User: What surface does this minibinder cover on its target, a DUF1840 domain-containing protein from Pseudomonadota?

Target: MLVKFISSETGELMMFAEVAHQLLAAVGKQGTVRGTFTVEEMLPAAKALKAAVERGEAPPSRDEEEESEKEKPVALGQRAWPFIDMLERTAQGGSRANIIWQATREF

Starting binder: SLFAPFYEDGNFVMRIPKKMTLEELKQYKKDVIAMMRANGVEDEETIQEAIDILDEAIRKKEAEQ

The predicted pose of the binder on its target:
């Protein structure tokens, strides 16, 4: 399942729903069918994501048996960078700037 | 590639910049679908979602002309 983010300023960004859930959770949003970022939310969200990326890029798994039996998770920073860019660039668009997301179902 | 989709290590990212021309977007659609299939995306619902997103973007771009 894909989630589509639409910036009034930069265009569209699509990703797997699991990735979108992780990014939204890091900024205090839920995986609703539709949602928004106001311009006032964008830079605080980008800062929160950067902080989460810094923590997420560092945490080693301590239960290697479980991790060795599963596909290793990709670092949050690789998944977050396009969305952080969208937030920061859209924040430059003035009071009419917005970001929305859309999905076919809750994620 | 100017607007290459990204698929690496289970990450999928597809961007459609506002600047993308109609011809670029039509080619991009072909490239995205081929890339998804080549990387073992077997969920036809997800492939159809990508098709629907790209087709809507194409329709919107066509309406601007």
């Amino acid at each position: 399942m894909l989630v589509k983010f639409i910036s009034s300023e930069t265009g569209e960004l699509m990703m797997f729903a699991e990735v979108a859930h992780q990014l939204l959770a890091a900024v205090g949003k839920q995986g609703t069918v539709r949602g928004t970022f106001t311009v006032e939310e964008m830079l605080p969200a980008a800062k929160a994501l950067k902080a989460a990326v810094e923590r997420g890029e560092a945490p080693p798994s301590r239960d290697e048996e479980e991790e060795s039996e599963k596909e290793k998770p990709v670092a949050l920073g690789q998944r977050a960078w396009p969305f952080i860019d969208m937030l920061e660039r859209t924040a430059q668009g003035g009071s009419r700037a917005n970001i929305i997301w859309q999905a076919t179902r809750e994620f | 590639s100017l607007f290459a989709p990204f698929y690496e290590d289970g990450n999928f990212v597809m961007r459609i910049p506002k600047k993308m021309t109609l011809e670029e977007l039509k080619q991009y659609k072909k490239d995205v679908i081929a890339m998804m299939r080549a990387n073992g995306v077997e969920d036809e619902e997800t492939i159809q979602e990508a098709i629907d997103i790209l087709d809507e973007a194409i329709r919107k771009k066509e309406a601007e002309q």

Reply: It pairs with the target strand carrying Glu12 and Met14, and lays a helix across target Met1, Leu2 and Lys4. All structures and binding effects here are computed predictions, not laboratory measurements.

User: What do the binder substitutions G10V, N11L, K18T and E49F do in the first trial?

Reply: The variant is predicted to bind much more weakly. Binder loop residues Asn11 and Lys18 and helical Glu49 originally hydrogen-bond to target Arg79, Ser8 and Leu2, respectively. Losing these polar side chains may matter, but no reliable complex emerges, and no substitution can be singled out.

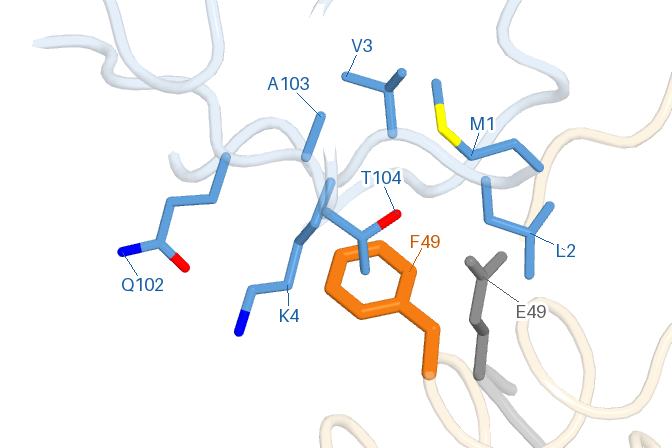
E49F near target Met1 and Leu2, with the old side chain gray, the new orange and target residues blue. These views use one predicted model apiece and draw its polar contacts as dashes; a bond that most other predictions lack is treated as absent in the text.

User: What about M14Y and R15F, in the binder's second strand?

Reply: Predicted binding is about the same. Binder position 14 keeps its backbone bond to target Met14. Phe15 touches target Leu13, as Arg15 does, and adds Thr10 through Glu12 and Met86 without evident benefit. The start remains the working design.

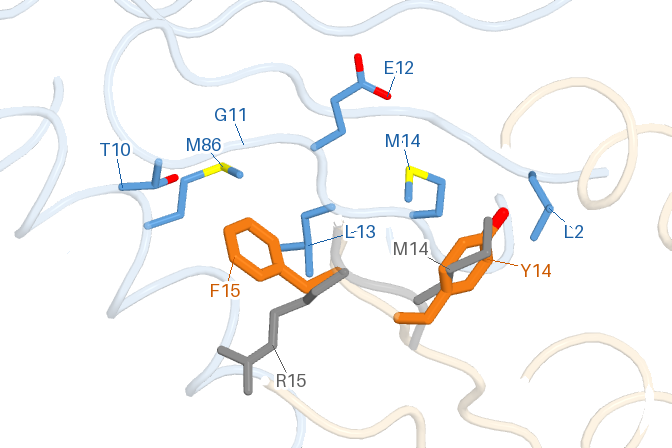
M14Y and R15F beside target Leu13, Met14 and Met86.

User: And that pair together with loop substitutions I16N and K19L?

Reply: This combination is predicted to bind more tightly and becomes the working design. The strand pairing slides: binder Val13 and Phe15 take over the backbone bonds to target Met14 and Glu12 from positions 14 and 16. Binder Tyr14 and Asn16 now hydrogen-bond to target Thr10's backbone, while position 19 still lacks a lasting contact. Polar Asn16 may encourage the shift, though its effect isn't isolated.

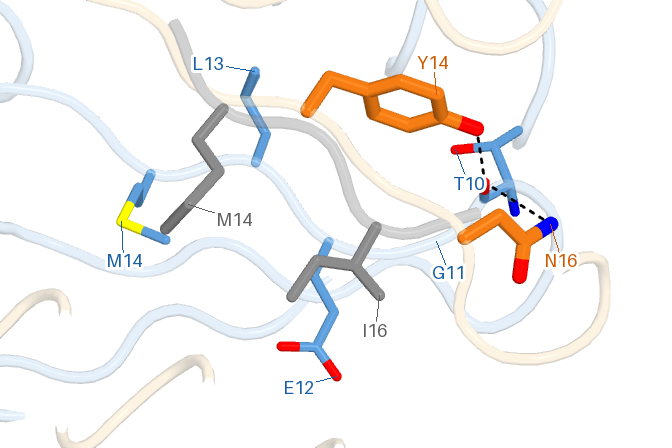
M14Y and I16N near target Thr10, Gly11 and Glu12.

User: How does L2I, near the binder's amino terminus, fare?

Reply: Modelled binding is essentially unchanged, so Leu2 stays. Neither isomer consistently touches the target here.

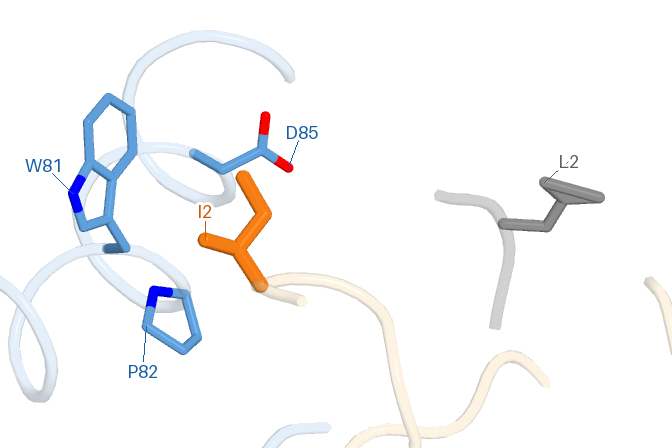
L2I near target Trp81, Pro82 and Asp85, with the old binder overlaid on the new pose.

User: What does Y14M do in the binder's strand?

Reply: It is predicted to bind far more weakly, with no dependable placement. Tyr14 bonds to target Thr10 and lies against Gly11 and Glu12. Methionine serves in the starting design, so the preference for tyrosine probably belongs to the shifted pairing.

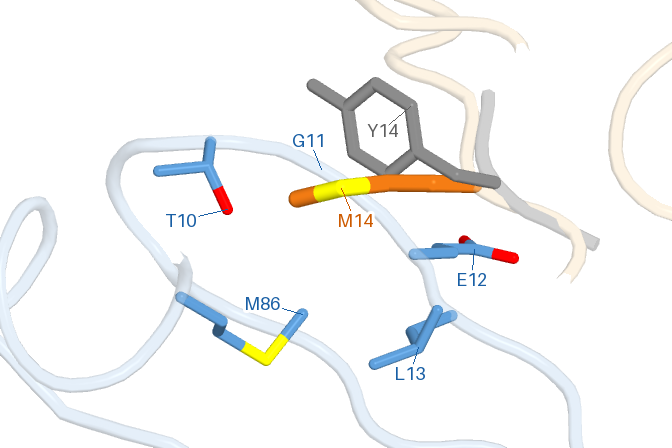
Y14M beside target Thr10, Gly11 and Glu12.

User: Suppose the strand takes F12E, Y14H and F15H, and the second helix T46Y?

Reply: That binder is expected to bind much more weakly, and its position is uncertain. Phe12 normally covers target Leu13, Met15 and Pro82, a greasy patch unlikely to suit glutamate, while binder Thr46 bonds to target Met1's backbone. Any of the four substitutions could contribute.

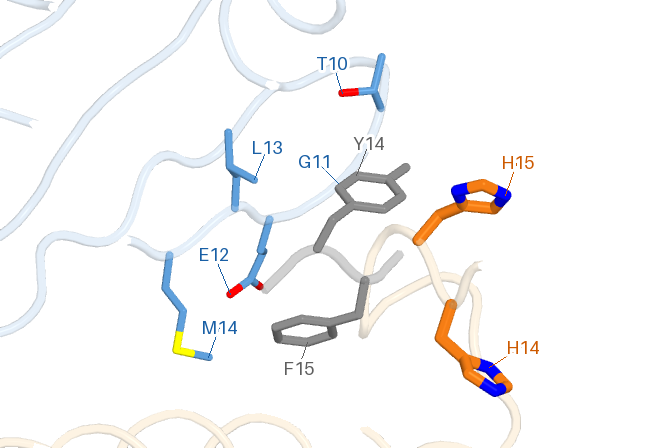
Y14H and F15H near target Thr10 through Met14, with the variant overlaid on the earlier pose.

User: And F12W with E45D, in the second helix?

Reply: The pair is predicted to bind far more weakly. Trp12 keeps phenylalanine's target neighbours, but Asp45 loses Glu45's salt bridge to target Arg105. Aspartate may be too short, tryptophan too bulky, or both.

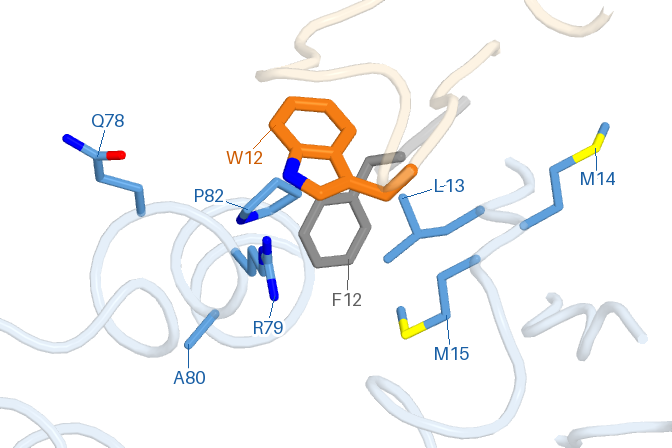
F12W among target Leu13, Met15, Arg79 and Pro82.

User: What happens with Y28L, in the binder's first helix?

Reply: It is predicted to bind more tightly and joins the working design. Neither residue has a steady target partner, but binder Glu49 gains a hydrogen bond to target Thr104, and binder Thr46 settles against target Met1. The effect seems indirect, perhaps through helix packing.

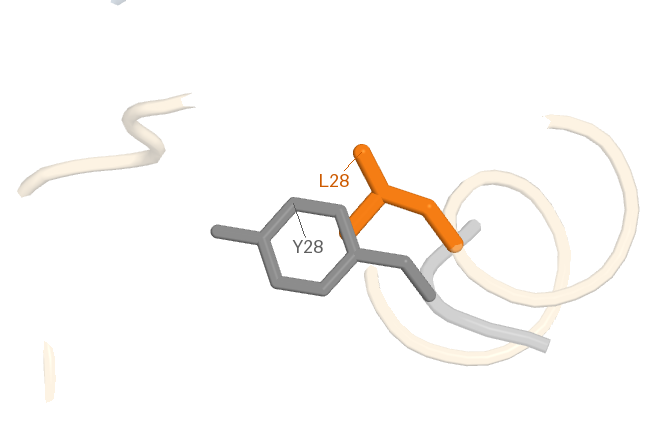
Y28L, with no target residue close enough to draw.

User: How about F12H alone?

Reply: The design is predicted to bind much more weakly. His12 retains target Leu13, Met15 and Pro82 but loses Val19 and Arg79. A smaller, more polar ring probably suits this largely hydrophobic patch poorly.

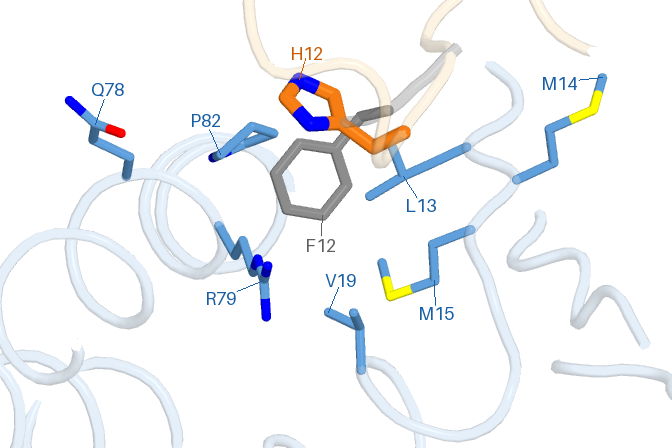
F12H near target Leu13, Val19 and Pro82.

User: And M36Y, in the first helix?

Reply: This is expected to bind far more weakly. Met36 only grazes target Leu2, whereas Tyr36 hydrogen-bonds to target Met1's backbone with the binder sitting differently. Accommodating the ring may cost more than that bond returns.

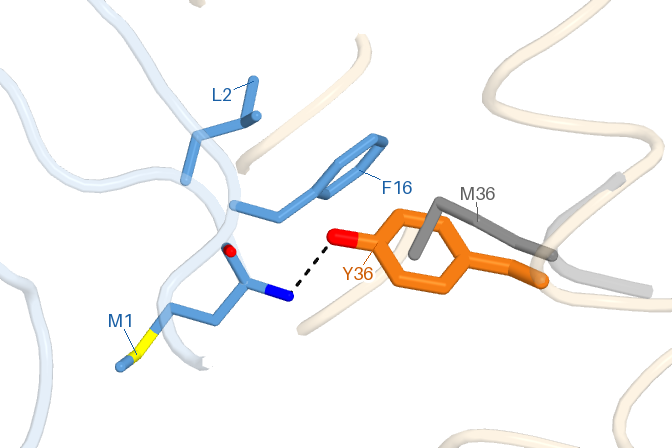
M36Y near target Met1, Leu2 and Phe16, with the old binder overlaid on the new pose.

User: What comes of combining F6M, N11M, V41A and E49L?

Reply: The result is predicted to bind much more weakly, without a settled arrangement. Binder Phe6, in the first strand, and loop residue Val41 had rested on target Phe16, while binder Asn11 was marginal. Leucine also cannot make Glu49's side-chain hydrogen bonds. The individual costs can't be separated.

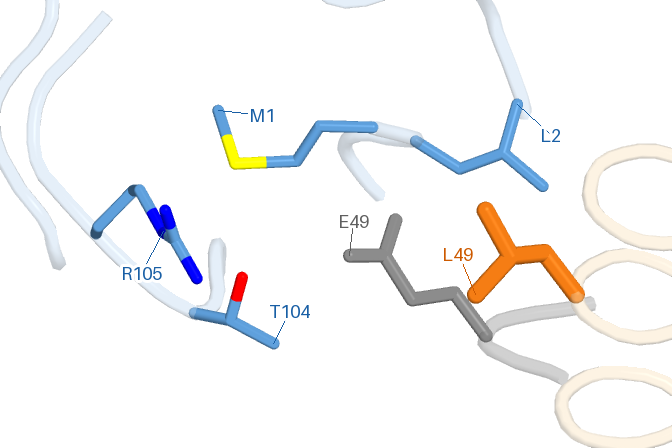
E49L near target Met1, Leu2 and Thr104.

User: What about F6Y by itself?

Reply: Predicted binding holds about level, and Phe6 stays. Tyr6 loses the contact with target Phe16, suggesting that this contact is dispensable.

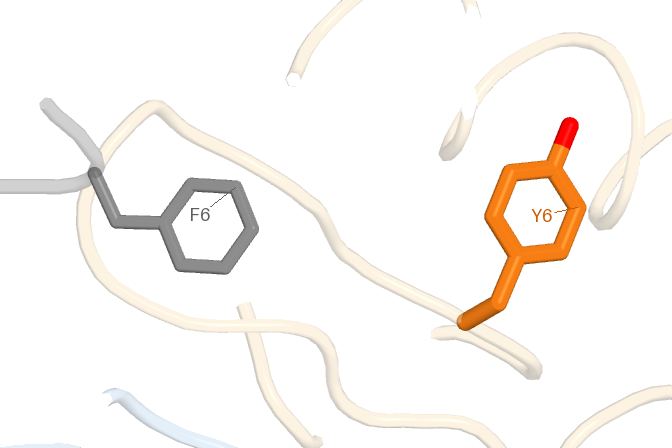
F6Y, with the old binder overlaid on the new pose and no target residue close enough to draw.

User: How does I53D, in the second helix, turn out?

Reply: It is predicted to bind far more weakly, with no clear docking position. Ile53 lies against target Lys4 and Met14. Despite the nearby lysine, aspartate probably sacrifices hydrophobic packing and buries a charge.

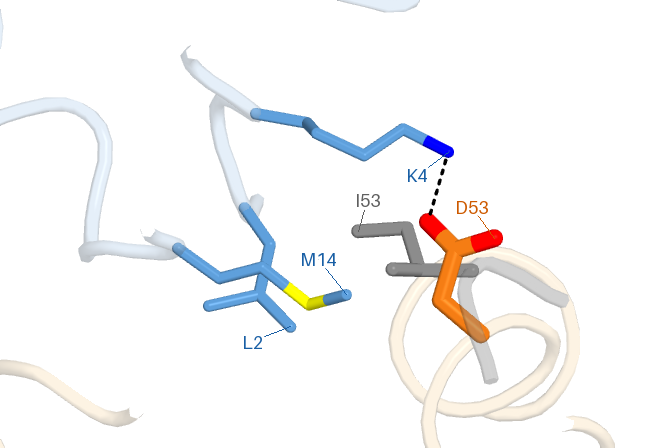
I53D beside target Lys4 and Met14.

User: And T21S in a loop, with D31N in the first helix?

Reply: Together they are predicted to bind more tightly, and both enter the working design. Neither position holds a target contact before or after. Binder Leu2 and Phe12 gain target Trp81, and Phe12 leaves target Met15, but the contacts don't reveal how either substitution helps.

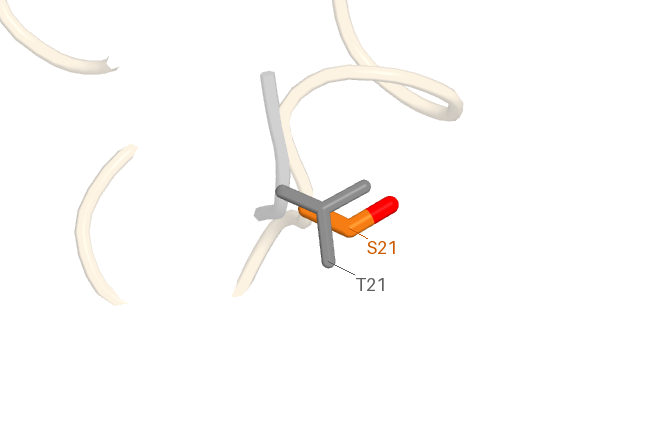
T21S, with no target residue close enough to draw.

User: What does F15E do in the pairing strand?

Reply: The variant is predicted to bind much more weakly. Phe15 shares a backbone bond with target Glu12 and touches Met14; Glu15 meets target Leu13 instead. The binder shifts, and its Leu2 leaves the target helix. Lost aromatic packing or repulsion from target Glu12 could be responsible.

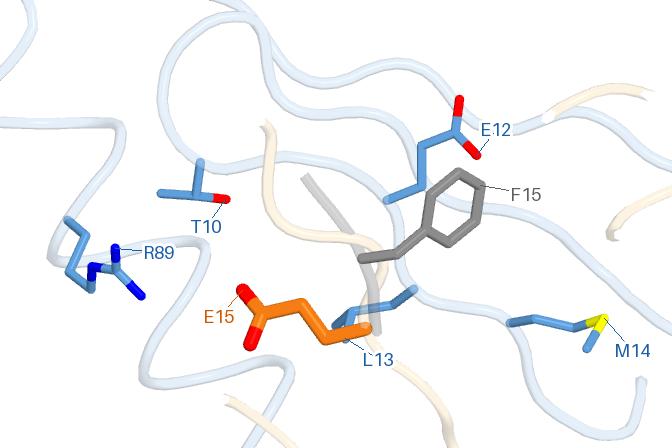
F15E near target Glu12, Leu13 and Met14.

User: And L54V, in the second helix?

Reply: It is expected to bind far more weakly, and no trustworthy complex emerges. Leu54 reaches target Met14. Valine is shorter and less comfortable in helices, either of which might explain the loss.

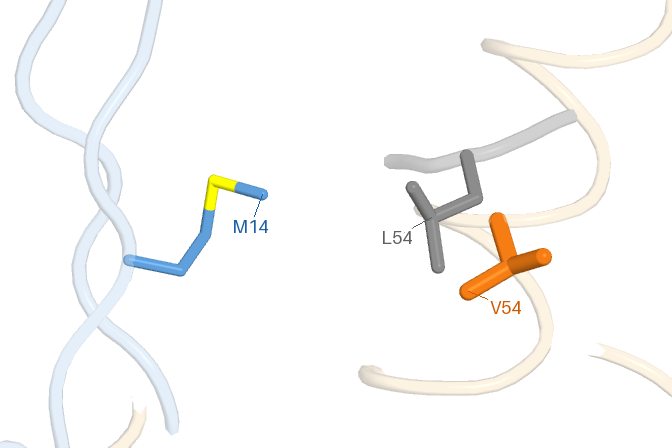
L54V beside target Met14.

User: Which design is best overall, and what does this target want?

Reply: The best carries M14Y, R15F, I16N, K19L, T21S, Y28L and D31N, and is predicted to bind much more tightly than the start.

Final binder: SLFAPFYEDGNFVYFNPKLMSLEELKQLKKNVIAMMRANGVEDEETIQEAIDILDEAIRKKEAEQ

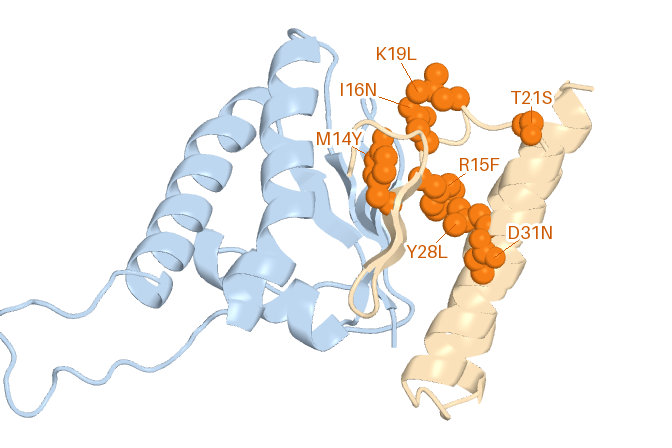
The final complex, with the target pale blue, the binder pale orange and substituted side chains as orange spheres.

The predictions favor a binder strand whose Val13 and Phe15 pair with target Met14 and Glu12, while its Tyr14 and Asn16 hydrogen-bond to target Thr10. Hydrophobic side chains flank this pairing: binder Phe12 on target Leu13, Trp81 and Pro82, and binder Ile53 and Leu54 on target Met14. Long acidic side chains appear to suit binder positions 45 and 49, reaching target Arg105 and Thr104, though neither is changed alone. Positions away from the interface can also help.

The predictions disfavor acids at binder positions 15 and 53, histidine at 12, tyrosine at 36, valine at 54, and methionine at 14 once the strand has shifted.